A histidine on one of the target's strands marked the middle of this site, with valines and glutamates on the strands nearby and a glycine-rich loop to one side. The target was a CR-type domain-containing protein, or possibly one domain of it, from a candidate division Zixibacteria bacterium, and the binder was a helical minibinder of 69 residues. All structures and binding outcomes here were computational estimates, and none was measured.

Target: MAMKIEIVERSGNAVVVECGSCRGTGESRHKRFCKACNGTGHVTLMCESEEIPIVSCSSCHGTGESQELVYCRACQGVGVVPAYGKYKIRKVERVD

Starting binder: NERKRVILMFFRFVQANMKRIPGSFVIRMNRVLRRYRKKGKYSKARLFLSRASNASLGELNRLIEEFAQ

Folding the sequences together gives this model.
Amino acid sequence: MAMKIEIVERSGNAVVVECGSCRGTGESRHKRFCKACNGTGHVTLMCESEEIPIVSCSSCHGTGESQELVYCRACQGVGVVPAYGKYKIRKVERVD
Amino acid sequence: NERKRVILMFFRFVQANMKRIPGSFVIRMNRVLRRYRKKGKYSKARLFLSRASNASLGELNRLIEEFAQ
């Protein structure tokens, strides 16, 4: 399975990416509201510094789920992570 | 890139309006926007978001139904 890493925008240490668990739809396969992205299909990764590469989450292989209907704890459902360093996930509540 | 612009416009719309709109409305809006993006109709997607700006919930519901056609 080829998991594309889609970066929508990179601004300094903030990287907007497509949500892996819903693949940008904002809803699961069972028509549930995707809490990983608050329904928008995207999240912001706040990285430690600029230019850190974004890679597929090795725990869920980019799916955002550890098993059906269970969000991957390693990436919190997003499916991608910074290649190194600490980071935070910002949903639609606050970006700045 | 027009596709990225539409995605970012929607992201910002939800961020600004998340306290007043139900999650079901976000999903319905995203469904409309994804359809227009897939068809390359980016001007119509931007118009939809522009008209959704400052719309009441009733107006937003009607707008969603209109653009879903």

That histidine was H42. The binder's first helix laid I7 and F11 against it, running from the target's E6 and V8 at one end to V92 and E93 at the other. The second helix covered the target's loops around G24, T25, E27 and F33. Each mutant was built on the baseline, the best design up to that point, and every change was to the binder.

Following I7L and I27F, the target was predicted to be bound less well than by the starting design. Binder I7 had rested on the target's V8 and H42, and I27 on E27 and F33. Both changes kept the side chain hydrophobic but altered its shape. The mutant had no reliable pose, so I could not tell which mattered, and both were dropped.

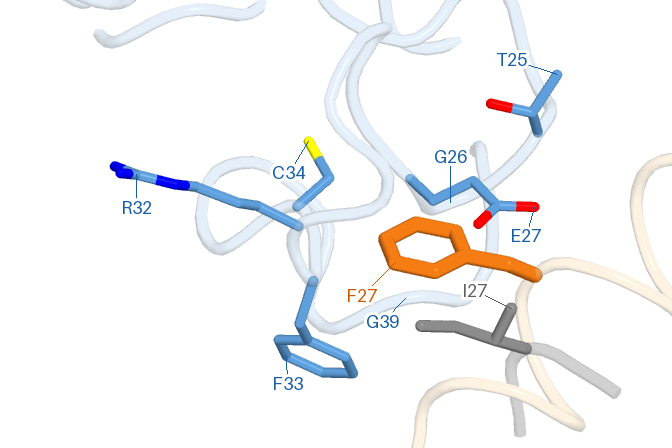
I27F overlaid on the earlier pose near target G26, E27 and F33, with the old side chain gray, the new one orange and target residues blue. Dashes in these pictures mark polar contacts in a single prediction; the text counts only contacts that most of the models share.

Applied to the same baseline, R46K and N61L disfavored binding in the model. These positions, on the third and fourth helices, had no consistent contact with the target, and the mutant could not be placed with confidence. The contacts offered no explanation.

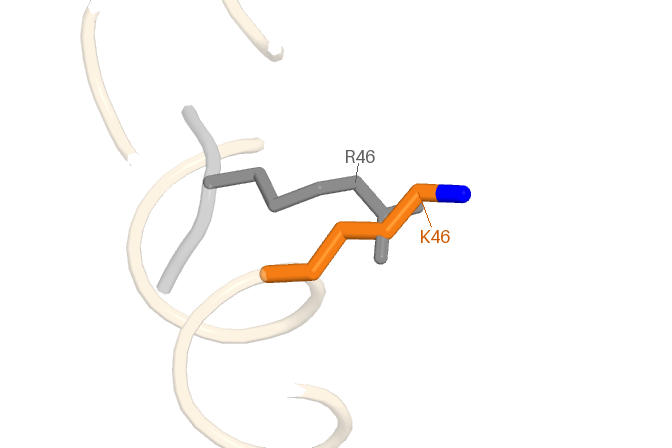
R46K overlaid on the earlier pose, with no target residue close enough to draw.

With L8N and N30Y, the design ranked below the baseline in predicted binding. Binder L8 had lain against the target's V8 and E9, while N30 hydrogen-bonded to the backbone of G24 and T25. No dependable pose emerged. A polar group facing a valine could have been costly, as could a ring replacing a small amide that suited exposed backbone.

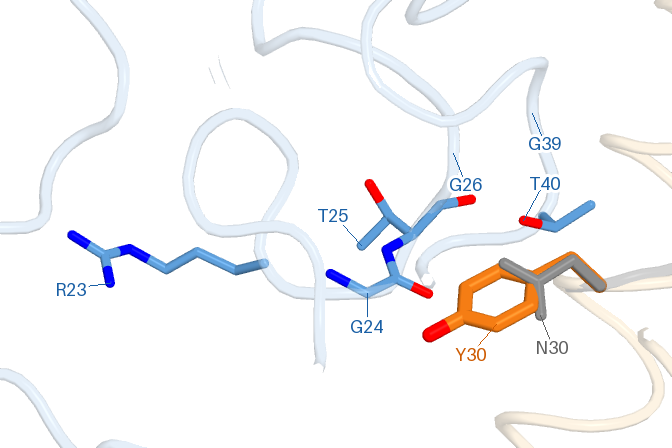
N30Y overlaid on the earlier pose beside target G24, T25 and G26.

K4H and M18R together seemed, from the calculation, favorable to binding. Binder K4 had only grazed the target's I7 and V8, whereas H4 hydrogen-bonded to E6 and leaned on V8, as a ring with polar nitrogens can. R18 kept the methionine's contact with target E93 but not with V92, and binder F11 also reached target V43. The histidine looked the likelier contributor, though the changes were not separated. This mutant became the baseline.

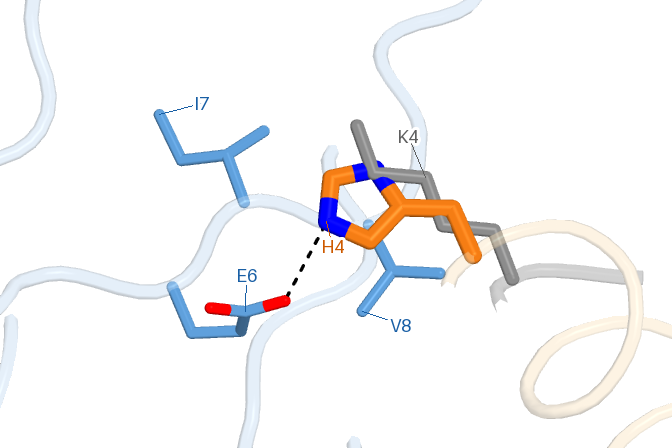
K4H beside target E6, I7 and V8.

When L8F and F11V were made, the expected affinity fell sharply. L8 had been touching the target's V8, E9 and V16, and F11 had spread across V16, T40, H42, V43 and V92. Adding bulk at one position while removing it a turn away may have spoiled the fit of the helix against the strands, but there was no trustworthy pose to inspect. Neither change was kept.

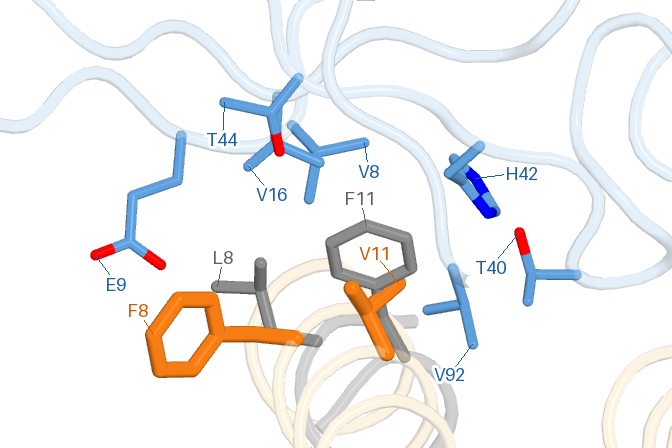
F11V and L8F with target V8, E9, V16, T40, H42 and V92.

After F11M and I21F, the target was expected to be bound far less well than by the baseline. Methionine replaced the rigid ring over target H42 with a flexible chain, while I21, in a binder loop, had made no stable contact with the target. The mutant found no convincing pose, and either change could have been responsible.

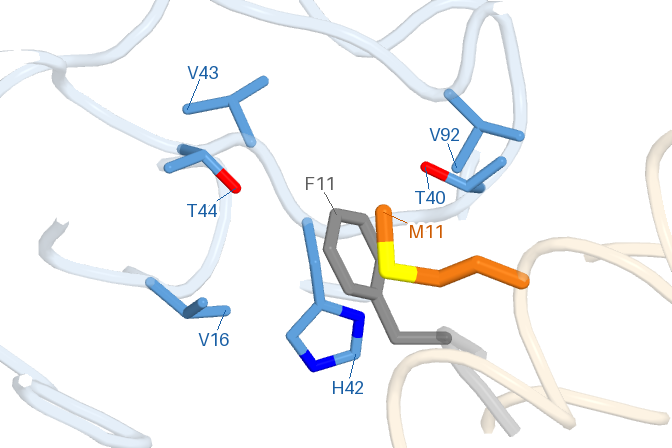
F11M among target V16, T40, H42, V43 and V92.

Introduced into the baseline, F10W and R18E were computed to disfavor binding. F10 had just brushed the target's T40, and R18 had lain against E93. The new arrangement was uncertain, but a glutamate next to a glutamate invites repulsion, and tryptophan may have been too large beside T40. Both were set aside.

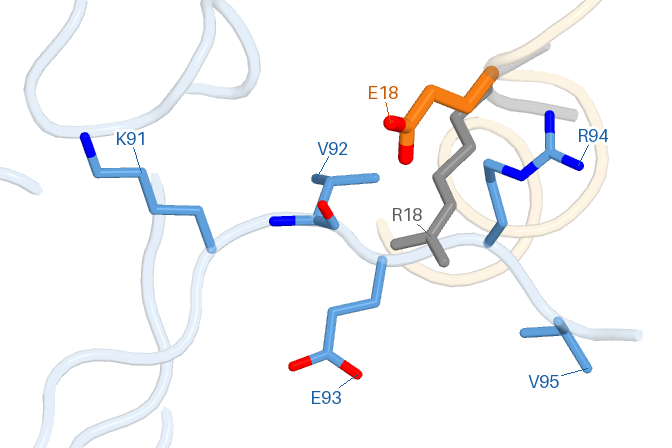
R18E near target V92, E93 and R94.

Carrying I7V and N30R, the binder was predicted to rank far below the baseline, with no well-defined pose. Valine took a carbon from the side chain that met the target's V8 and H42. Arginine put a long, charged chain where asparagine had reached the backbone of G24 and T25. Either could have loosened a close fit.

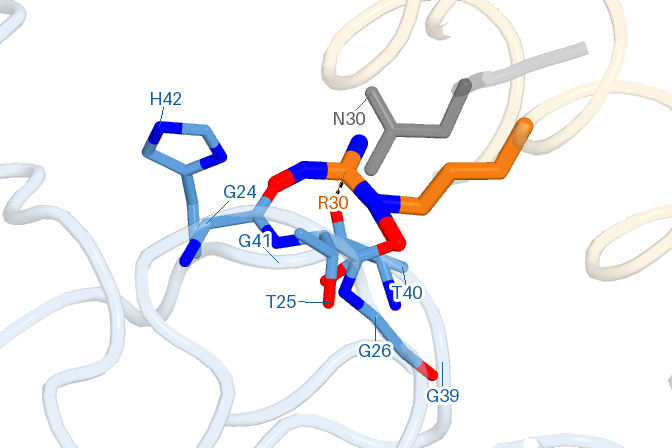
N30R beside target G24, T25, G39 and T40.

R18L with R31D appeared inconsequential for predicted binding. L18 sat against target E93 as the arginine had, while D31 gave up the salt bridge to target E27. The first helix also traded contacts: N1 gained a hydrogen bond to target E9, R3 met V8 and H4 met E9, but H4 lost its bond to E6 and L8 left V8 and E9. The salt bridge looked dispensable, unless these shifts compensated for it. The baseline stayed.

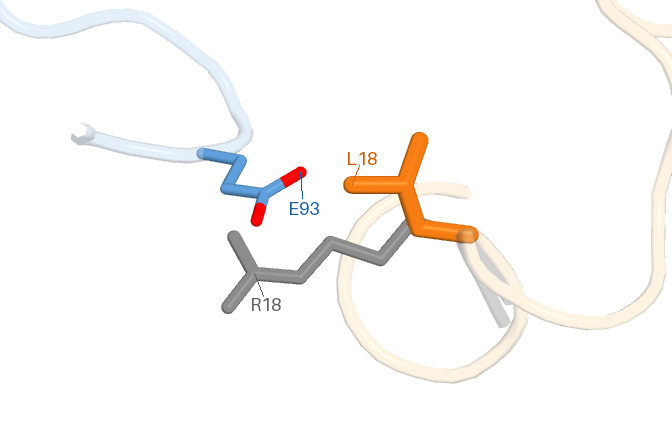
R18L beside target E93, with the old binder laid onto the new pose.

Once I21M and N30I were in place, affinity was predicted to drop steeply. I21 had no lasting target contact to lose, but isoleucine at 30 could not make the asparagine's side-chain hydrogen bonds to the target's G24 and T25 backbone. I suspected that loss, although the mutant lacked a credible pose and the loop change could not be excluded.

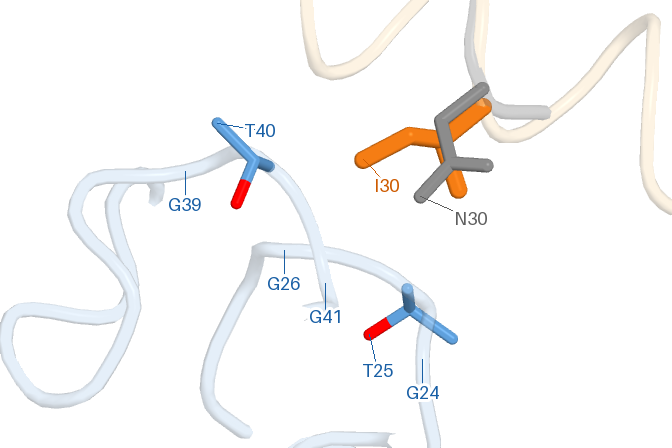
N30I overlaid on the earlier pose near target G24, T25 and G26.

Following I27Y alone, the target was predicted to be bound less well. Isoleucine had fitted against the target's E27 and F33, and the tyrosine mutant could not be reliably positioned. Together with the earlier mutant containing I27F, this suggested that the spot suited a compact aliphatic side chain better than a ring, despite the neighboring phenylalanine.

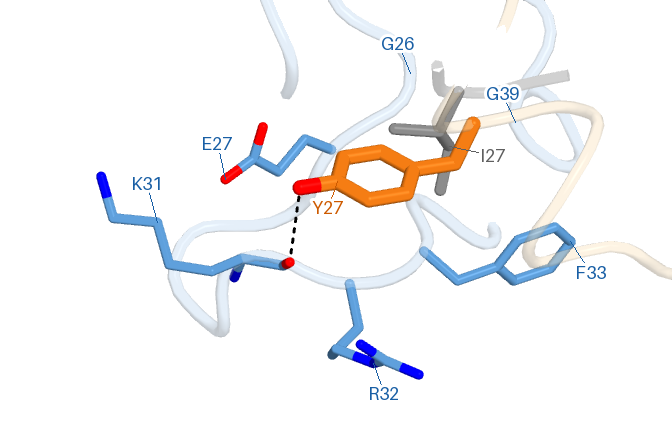
I27Y beside target G26, E27 and F33.

Applied to the baseline, L8M and R18S favored binding in the model. M8 touched the same target residues as leucine, V8, E9 and V16, and its unbranched chain may have settled more easily among them. S18 exchanged the arginine's packing on target E93 for a hydrogen bond to that residue's backbone, a natural job for a short hydroxyl side chain. The credit could not be divided, and both entered the baseline.

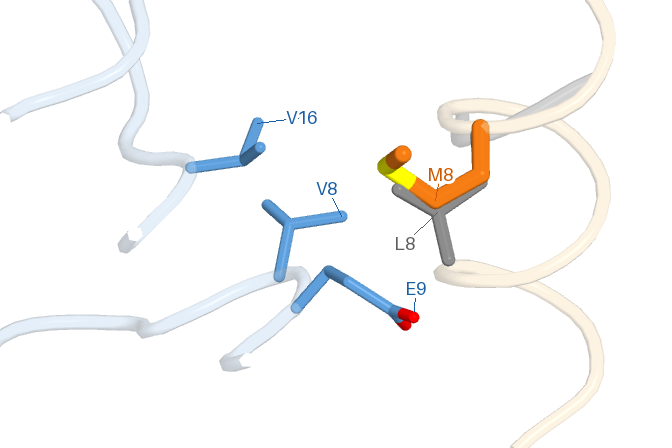
L8M against target V8, E9 and V16.

With F11I, the binder ranked above the baseline in predicted binding. Phenylalanine had touched the target's V16, T40, H42, V43 and V92, whereas isoleucine kept only H42, and binder F10 now settled onto T40. Perhaps the smaller residue let the helix seat better. Smaller was not necessarily enough, since valine and methionine had both appeared in much poorer mutants, though each with a second change. I11 was carried forward.

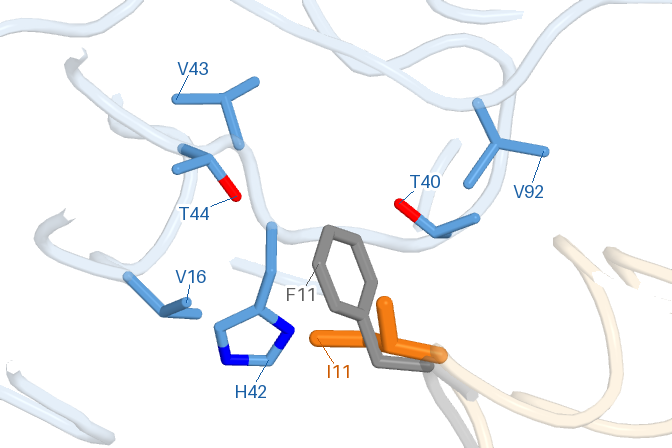
F11I among target V16, T40, H42 and V92.

G23K and R31Q, placed in that baseline, also seemed favorable to computed binding. Binder G23 had scarcely reached the target's F33 and R94, while K23 lay along F33 and D96. Lysine offers a hydrocarbon stem for a ring and a positive tip for an acid, which may have outweighed its closeness to the like-charged target K35. Q31 surrendered the salt bridge and only skimmed target E27, and binder I27 lost contact with G39. The pair was adopted as the baseline.

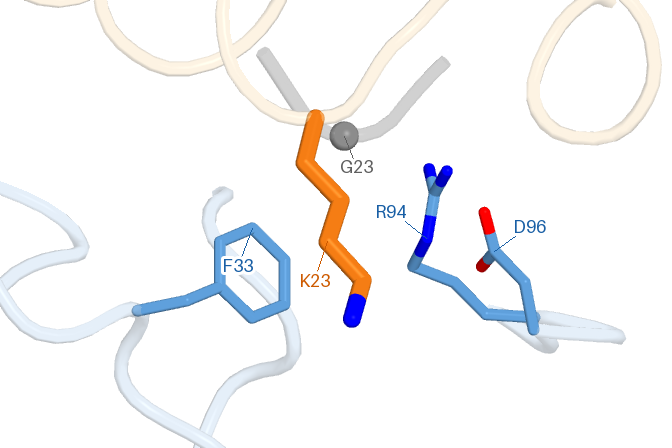
G23K with target F33, R94 and D96.

When R3I and P22V were introduced, the expected affinity decreased greatly. I3 lost the arginine's salt bridge to target E6, and V22 lightly touched V95 and D96 where proline had grazed R94. Binder V26 gained contact with target V95 and K23 was no longer close to K35, but the hydrogen bonds from H4 to E6 and from S18 to E93 disappeared. Losing both links to E6 was a plausible cause, as was freeing a loop that proline had stiffened. Neither change survived.

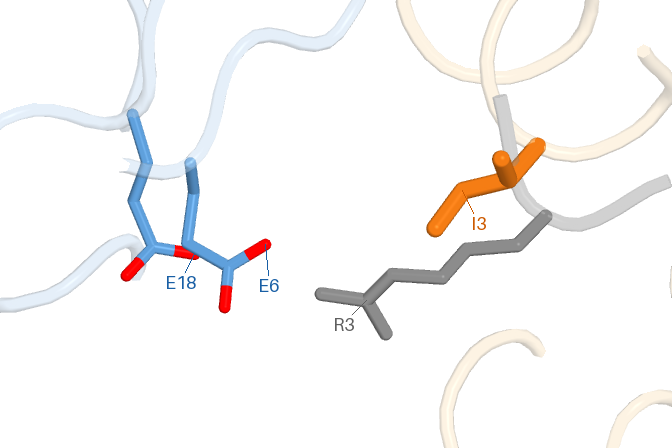
R3I near target E6 and E18.

After M8F on its own, the target was predicted to be bound much less well. Methionine had covered the target's V8, E9 and V16, but phenylalanine made only a glancing contact with E9. Binder H4 also lost its hydrogen bond to target E6, and K23 came off D96. The rigid ring apparently could not fit where leucine and methionine had, and its effect reached the second helix. M8 remained.

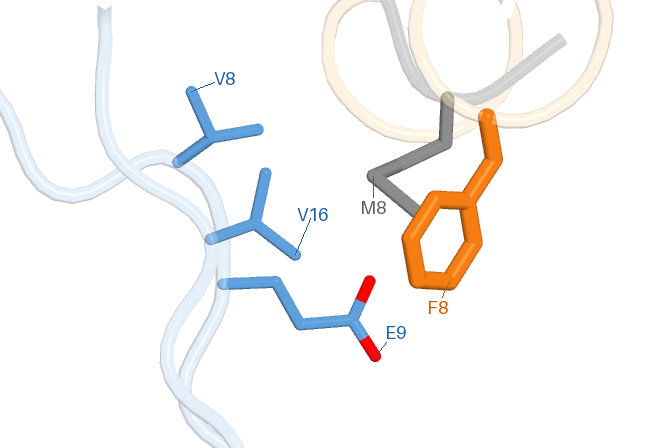
M8F beside target V8, E9 and V16.

Made in the same baseline, H4K and A16M were computed to disfavor binding strongly. H4 had packed against the target's E6 and V8 and hydrogen-bonded to the former and to the backbone of the latter. Lysine kept only the packing on V8, and binder M8 slipped off target E9. Position 16 made no regular target contact as either residue, so I inferred that the histidine was the main loss, although it was not changed alone.

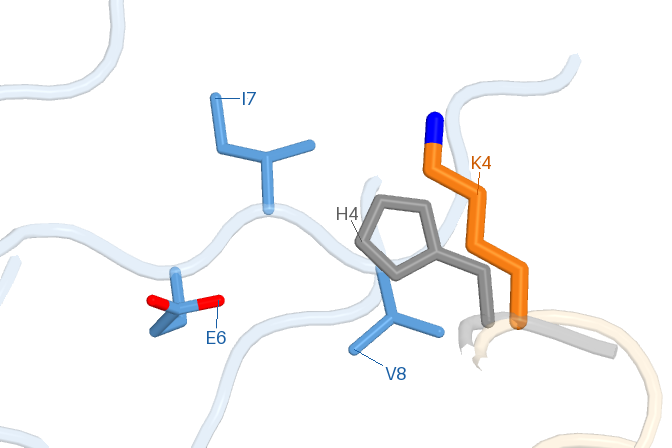
H4K beside target E6, I7 and V8.

The best design overall was therefore the baseline carrying K4H, L8M, F11I, M18S, G23K and R31Q. It ranked far above the starting design in predicted binding, with a confidently modelled interface.

Final binder: NERHRVIMMFIRFVQANSKRIPKSFVIRMNQVLRRYRKKGKYSKARLFLSRASNASLGELNRLIEEFAQ

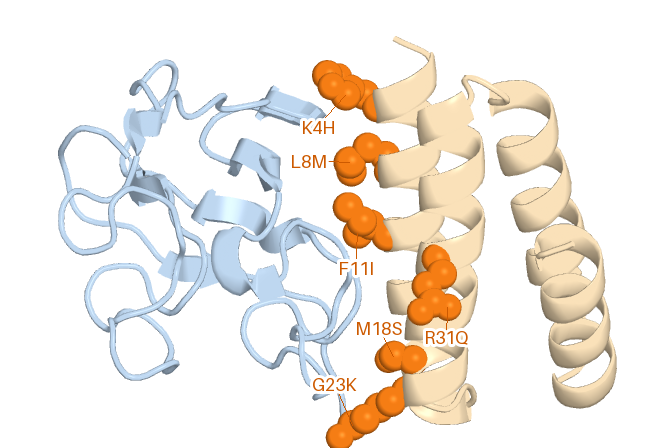
The whole final complex, with the target pale blue, the binder pale orange and side chains that differ from the start as orange spheres.

For this target, the predictions favored a first helix with polar partners at its ends and modest hydrophobic side chains between them. Binder R3 and H4 engaged target E6. I7, M8 and I11 covered the strand surface at V8, V16 and H42, while F10, V14 and Q15 continued onto T40 and V92, and S18 reached the backbone of E93. On the second helix, the favored design had a lysine at 23 along target F33 and D96, compact aliphatic residues at 26 and 27, and N30 and R34 hydrogen-bonding to the backbone of the target's R23 to T25 loop. A salt bridge from position 31 appeared optional.

The clearest things to avoid were phenylalanine at binder position 8 and tyrosine at 27, and isoleucine was preferred to phenylalanine at 11, each shown by a single change. On the weaker evidence of paired changes, the predictions also argued against replacing R3, H4, I7 or N30, and against putting an acid at 18 beside the target's E93.